Fitting an antibody to the helices of DrrA

A histidine on a short helix stands out on one face of DrrA, the daunorubicin resistance ATP-binding protein from Streptococcus. Its ring can both pack and hydrogen bond, and around it lie a hydrophobic patch and a second, more polar helix. Here an antibody Fv is edited against that surface. All structures and binding outcomes are computational estimates, and none has been measured.

Target: MKTLSFELLPGQSHLVSHYEGLPDMTIDRQGNSLNIEFDSSCYQSADIIKQTLSDFEIRDLKMMDTDIEDIIRRFYRKEL

Starting antibody: VH: DVQLQESGPGLVKPSQSLSLTCSVTGYSDAYYLTINWIRQFPGNKLEWMGYIGFVDKTDYNPSLKNRVSITRDTSKNQFFLKLNSVTAEDTARYYCTRLRAPILYWGQGTLVTVSA VL: DIVMTQSQKFMSTSVGDRVSITCKASQNIDEHLAWYQQKPGQSPKLLIYSASSRFTGVPDRFTGSGSGTDFTLTINNMKSEDLADYFCQQSDSLPLTFGAGTKLELK

Co-folded model of the target and the binder:
Amino acid sequence: MKTLSFELLPGQSHLVSHYEGLPDMTIDRQGNSLNIEFDSSCYQSADIIKQTLSDFEIRDLKMMDTDIEDIIRRFYRKEL
Amino acid sequence: DVQLQESGPGLVKPSQSLSLTCSVTGYSDAYYLTINWIRQFPGNKLEWMGYIGFVDKTDYNPSLKNRVSITRDTSKNQFFLKLNSVTAEDTARYYCTRLRAPILYWGQGTLVTVSA
Amino acid sequence: DIVMTQSQKFMSTSVGDRVSITCKASQNIDEHLAWYQQKPGQSPKLLIYSASSRFTGVPDRFTGSGSGTDFTLTINNMKSEDLADYFCQQSDSLPLTFGAGTKLELK
Repeated sequence: MKTLSFELLPGQSHLVSHYEGLPDMTIDRQGNSLNIEFDSSCYQSADIIKQTLSDFEIRDLKMMDTDIEDIIRRFYRKEL
Repeated sequence: DVQLQESGPGLVKPSQSLSLTCSVTGYSDAYYLTINWIRQFPGNKLEWMGYIGFVDKTDYNPSLKNRVSITRDTSKNQFFLKLNSVTAEDTARYYCTRLRAPILYWGQGTLVTVSA
Repeated sequence: DIVMTQSQKFMSTSVGDRVSITCKASQNIDEHLAWYQQKPGQSPKLLIYSASSRFTGVPDRFTGSGSGTDFTLTINNMKSEDLADYFCQQSDSLPLTFGAGTKLELK
């Protein structure tokens, strides 16, 4: 299990329904904090990040696991 | 910026299916877009029909549940609306919209008339 | 379904007036409300999101207020280009729902 935490810019809607009801994924929204806990054997962290950046404007993100450095490098390698 | 363009037949006969395409440009990876279909009836009433998003997750307006399907072709950056068993009450302007919460970005809309 | 009610279908106004358009939600939606402007032959254009935040490029004369169930769009110093239909939309829960609209007309 991994957790992605996003700090959304203020005033975003609470609609996270496209993640709700998906297997092996749990959503928790506390104000401007959007927390997504997921089974990393079922979902790629990069896909969740890209989807969330497409749907929301964020101030920051944090991942609670050892994979966060690889995800960041993957994005930068694609641009370099 | 993302550009949305609806297309499809403007006239559909009752009891047939309405099929529309939303073509998306200006975004390199439409796979991550959340796309809604919204229609506007004569008299200006707006109705959300449903969306497609992450891993093909769909949700539909319960008023349309048995008649509507929304799909996509990620290789073509296209999103599709199918509405079955149409009647004159389905005459409306149909829009695709991209969700970037809380904001909806609207296409131009395409008029569909259901008439014998 | 959350019902959005705009009790005034038409409002007569004049250039320079202060106009207030109301929208009521059938249940608490916090601040998850948007206001749209629509002119004939055009798609809806966003004015206000999250009850009170102006979208980029929207003039200062448009202000949104309210939370919970009662919301107001106010146009200060009404201009002729502001003659349009105005819709509220909730984004608290699915299905997304819209008010029936309020049409601003010249007196």

Numbering runs sequentially along each chain, with no antibody scheme. Antibody residues are marked VH or VL, and unmarked residues belong to the target. At the start, VH Tyr51 and VH Lys57 rest on that histidine, His18. VH Phe54 occupies the hydrophobic patch, while VH Tyr32 and VH Arg100 line the polar helix and its end.

The first mutant changes VH phenylalanine 54 to glycine and VL leucine 94 to valine, and predicted binding is far weaker. The phenylalanine, in CDR-H2, lies against Tyr19, Leu22, Tyr43, Asp47, Ile48 and Gln51, and the leucine, in CDR-L3, against Leu15. The mutant has no reliable pose. Emptying the patch is a plausible cause, though the edits are not separated.

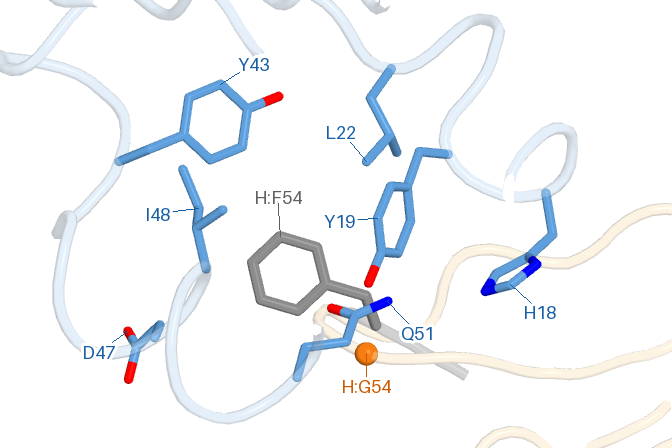
VH phenylalanine 54 to glycine near Tyr19, Leu22 and Tyr43, with the old side chain gray, the new residue orange and the target blue. The close-ups each come from a single predicted structure, whose polar contacts are dashed; some don't hold up in repeat predictions, and the text doesn't count them.

Changing VH phenylalanine 54 to leucine and VH arginine 100 to lysine ranks worse than the start. Leucine keeps Tyr19, Leu22 and Gln51 but misses Tyr43, Asp47 and Ile48. In CDR-H3, lysine preserves the salt bridge to Glu57 and the hydrogen bond to the Leu53 backbone, but drops the one to the Ser54 backbone.

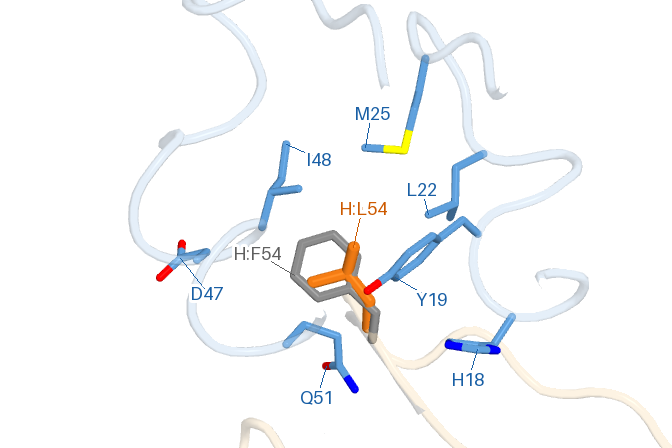
VH phenylalanine 54 to leucine, with Tyr19, Leu22 and Gln51.

VH tyrosine 32 to serine, paired with VL serine 91 to glutamate, is predicted to weaken binding. The CDR-H1 tyrosine hydrogen bonds to Asp47 and lies along Asp47, Lys50 and Gln51. Serine retains the backbone's hydrogen bonds but packs only against Lys50. The glutamate, like the residue it replaces, hardly reaches the target.

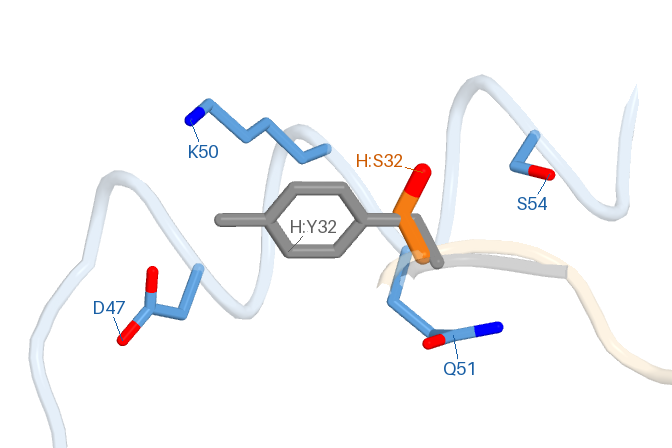
VH tyrosine 32 to serine, beside Asp47, Lys50 and Gln51.

On its own, VH tyrosine 32 to leucine ranks far worse. Leucine lacks the hydroxyl for bonding to Asp47, which may matter, but the modelled complex is too uncertain to show new contacts.

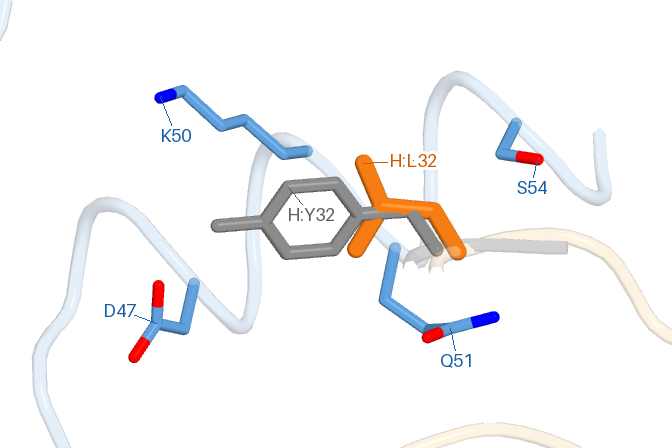
VH tyrosine 32 to leucine, overlaid on the earlier design's pose near Asp47 and Lys50.

A mutant combining VH tyrosine 27 to aspartate, VH tyrosine 51 to histidine and VH phenylalanine 54 to leucine is predicted to destabilize the complex. VH Tyr27 has little contact to lose. Histidine gives up the hydrogen bonds from VH Tyr51 to Ser17 and His18, and leucine packs against just Tyr19 and Gln51, so CDR-H2 seems the likelier source of the loss.

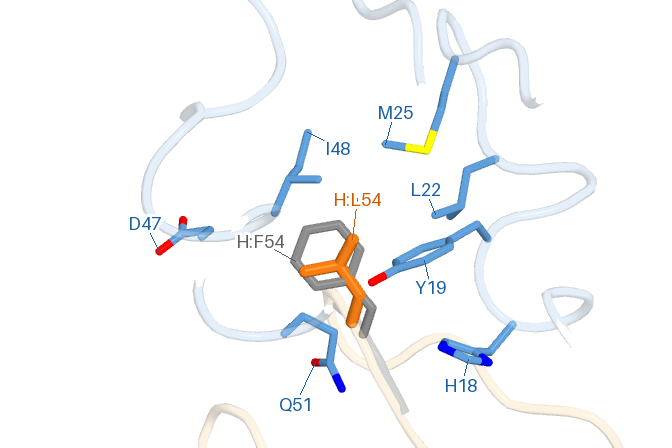
VH phenylalanine 54 to leucine, among Tyr19, Leu22, Ile48 and Gln51.

With VH tyrosine 32 to glutamate and VH threonine 34 to asparagine, predicted binding is much weaker. No dependable pose emerges. Glutamate might be repelled by Asp47, and asparagine might disturb the threonine's hydrogen bonds to Gln51 and Asp55.

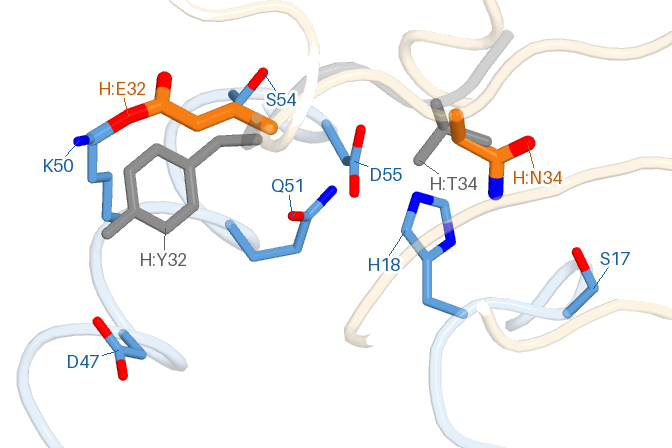
VH tyrosine 32 to glutamate and VH threonine 34 to asparagine, near Asp47, Gln51 and Asp55.

VH proline 102 to glycine is predicted to strengthen binding. Proline leans on Gln12, whereas glycine only grazes Ser13. Its neighbours adjust: VH Ala101 trades Phe56 for Gln12, and VH Arg100 adds a hydrogen bond to the Phe56 backbone. A more flexible CDR-H3 may settle better, even though hydrogen bonds to Ser17 and His14 are lost elsewhere. This becomes the best design so far.

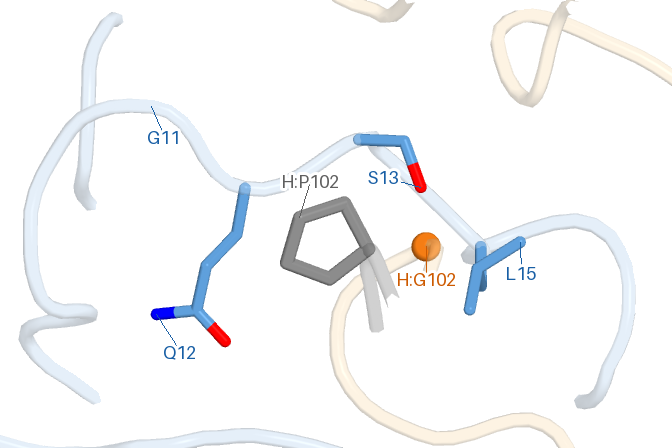
VH proline 102 to glycine, beside Gly11, Gln12 and Ser13.

On that background, VH threonine 34 to isoleucine with VH valine 55 to alanine ranks worse. Isoleucine exchanges hydrogen bonds to Gln51 and Asp55 for packing against His18 and Asp55, and alanine nearly loses touch with Leu22. Either edit could be responsible.

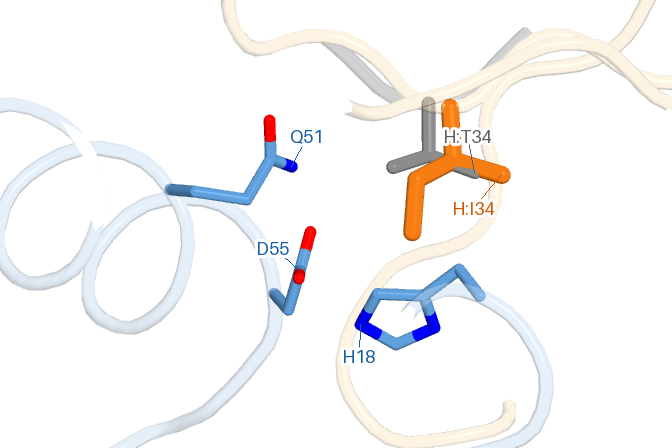
VH threonine 34 to isoleucine, with His18, Gln51 and Asp55.

Changing VH tyrosine 32 to leucine and VL leucine 94 to threonine is predicted to weaken binding greatly. The new leucine keeps Lys50 and the backbone's hydrogen bonds, but loses Asp47 and the packing against Gln51. VL position 94 only skims the target before and after.

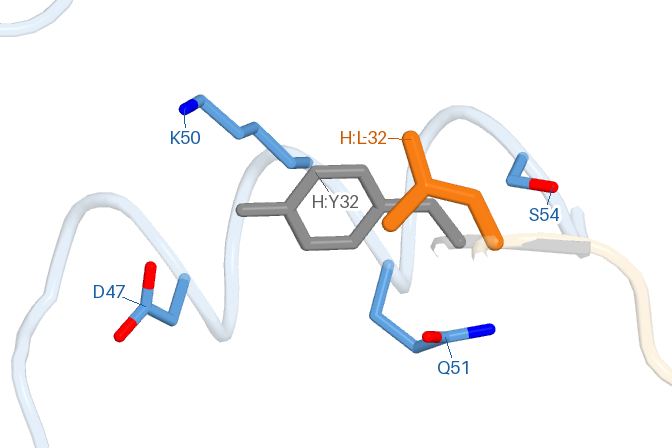
VH tyrosine 32 to leucine, along Asp47, Lys50 and Gln51.

VH tyrosine 51 to phenylalanine plus VH alanine 101 to proline ranks far worse. Phenylalanine still covers His18. The alanine's backbone hydrogen bond to the Asp55 backbone disappears, however. Proline has no amide hydrogen to donate and restricts the loop, which makes it the likelier culprit.

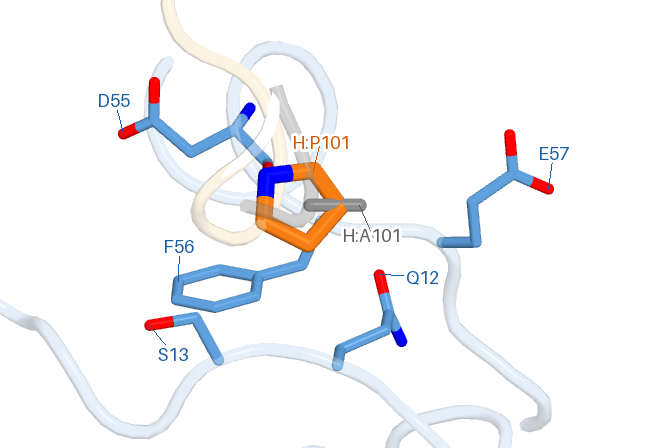
VH alanine 101 to proline, near Gln12, Asp55 and Phe56.

Together, VH leucine 33 to phenylalanine and VL leucine 94 to glutamate are predicted to stabilize the complex. VH position 33 stays at the fringe. At VL position 94, where leucine merely brushes Ser17, glutamate lies against His14 and hydrogen bonds to His18, as suits a carboxylate among histidines. VH Phe54 also gains Met25, so indirect effects may contribute. Both edits are carried forward.

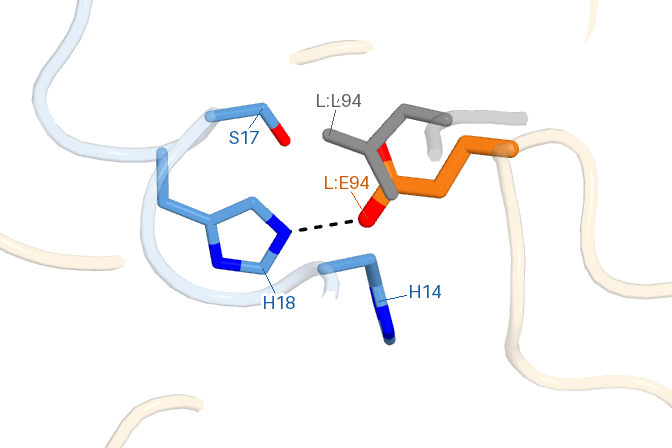
VL leucine 94 to glutamate, with His14, Ser17 and His18.

For the mutant with VH valine 55 to isoleucine, VH lysine 57 to serine and VH arginine 100 to tyrosine, predicted binding is far weaker. Isoleucine meets Tyr43 instead of Leu22, and serine loses the lysine's hydrogen bonds to the Ser17 and Glu20 backbones. Tyrosine covers the helix end but forfeits the Glu57 salt bridge and the bonds to the backbones of Leu53, Ser54 and Phe56. Exposed carbonyls at helix ends generally suit long, positive donors.

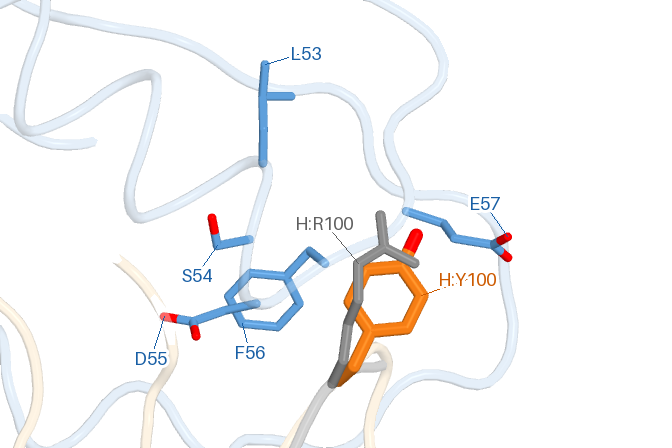
VH arginine 100 to tyrosine, beside the target stretch from Leu53 to Glu57.

Combining VH tyrosine 32 to leucine, VH threonine 34 to isoleucine and VH glycine 102 to serine ranks better. Leucine gives up Asp47 but lies along Lys50, Gln51 and Ser54, while nearby VH Asp29 gains a salt bridge to Lys50. Isoleucine swaps a hydrogen bond to Asp55 for packing against His18 and Asp55. Serine bonds to the Gly11 backbone, where glycine makes almost no contact.

All three edits join the best design so far. The leucine and isoleucine also appear in mutants that rank worse, so either the changed surroundings suit them or the serine outweighs their cost. No mutant separates these possibilities.

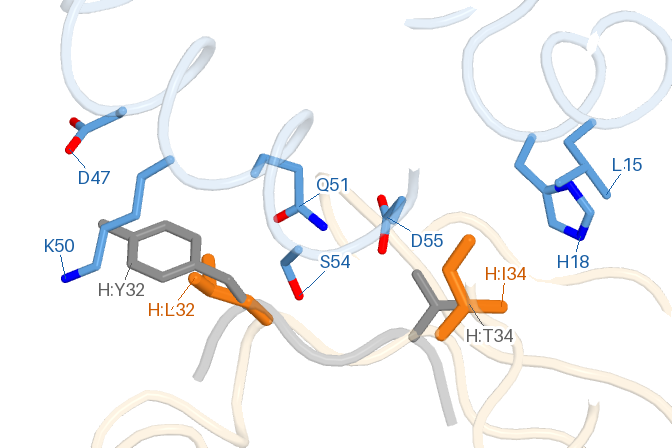
VH tyrosine 32 to leucine and VH threonine 34 to isoleucine, with His18, Lys50, Gln51 and Asp55.

VL serine 91 to aspartate leaves predicted binding about the same. Both residues bond to His14 through their own backbone, which may explain the tolerance. VL Glu94 loses its bond to His18 while VH Ala101 regains Gln12, and the edit is not kept.

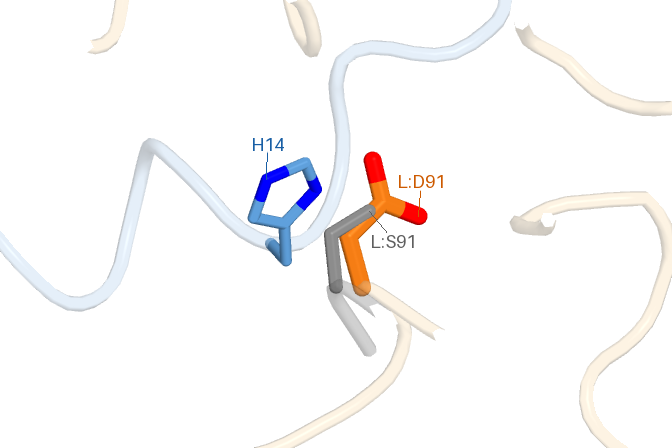
VL serine 91 to aspartate, next to His14.

Editing VH isoleucine 34 to valine and VH tyrosine 51 to asparagine is predicted to destabilize the complex severely. Valine keeps His18 but loses Asp55, and asparagine leaves His18 altogether. The VH Asp29 salt bridge also goes. The smaller pair probably leaves the histidine poorly covered.

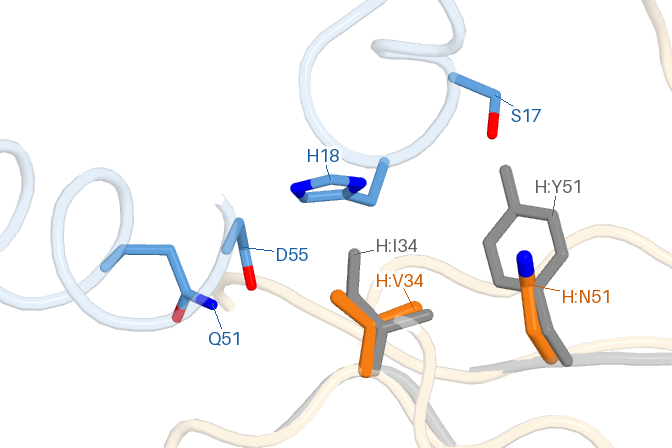
VH isoleucine 34 to valine and VH tyrosine 51 to asparagine, around Ser17, His18 and Asp55.

Made alone, VH phenylalanine 54 to leucine ranks far worse. Both side chains touch Tyr19, Leu22, Met25 and Gln51, so their contacts do not explain the drop, although some packing elsewhere slips. The broad aromatic ring may fill the patch better, which fits every glycine and leucine mutant at this position.

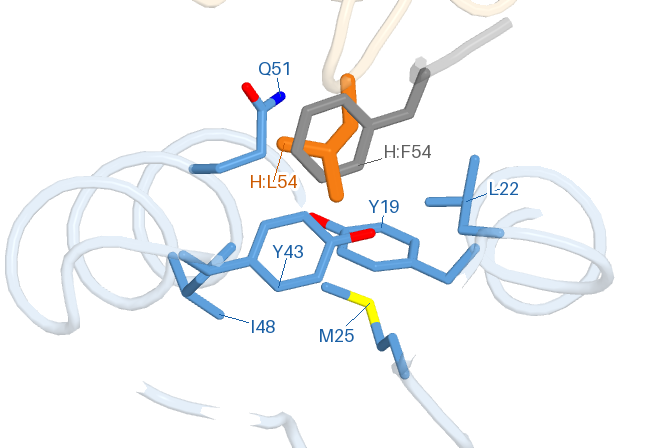
VH phenylalanine 54 to leucine, with Tyr19, Leu22, Met25 and Gln51.

The best design overall ranks far better than the start, and its interface is predicted with confidence. Its new residues are VH Leu32, VH Phe33, VH Ile34, VH Ser102 and VL Glu94.

Final antibody: VH: DVQLQESGPGLVKPSQSLSLTCSVTGYSDAYLFIINWIRQFPGNKLEWMGYIGFVDKTDYNPSLKNRVSITRDTSKNQFFLKLNSVTAEDTARYYCTRLRASILYWGQGTLVTVSA VL: DIVMTQSQKFMSTSVGDRVSITCKASQNIDEHLAWYQQKPGQSPKLLIYSASSRFTGVPDRFTGSGSGTDFTLTINNMKSEDLADYFCQQSDSEPLTFGAGTKLELK

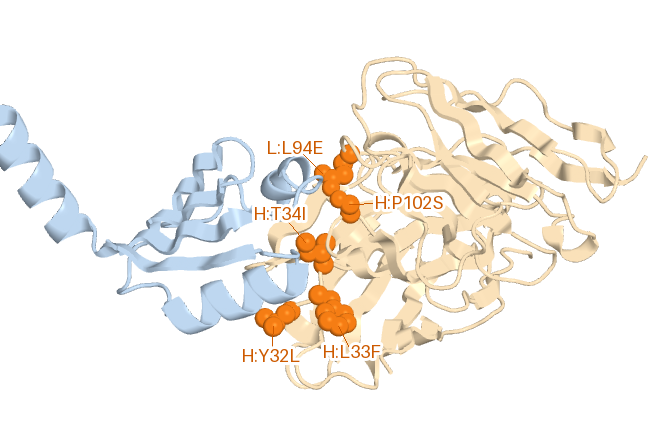
The whole final complex, with the target pale blue, the antibody pale orange and the side chains that differ from the start as orange spheres.

Against this target, the predictions favor aromatic rings at the core: VH Phe54 on the patch formed by Tyr19, Leu22 and Met25, and VH Tyr51 on His18. They favor long, positive side chains at the helix ends, VH Lys57 and VH Arg100, and a free backbone amide at VH position 101 for Asp55. Glycine improves on proline at VH position 102, and serine there and an acid at VL position 94, near the histidines, both belong to favored combinations.

The predictions argue against shrinking the core rings, removing those positive charges or putting proline at VH position 101, though much of that evidence comes from grouped edits. Along the polar helix, context matters: leucine and isoleucine at VH positions 32 and 34 are favored only in the combination found here, so they are best carried over together with their partners.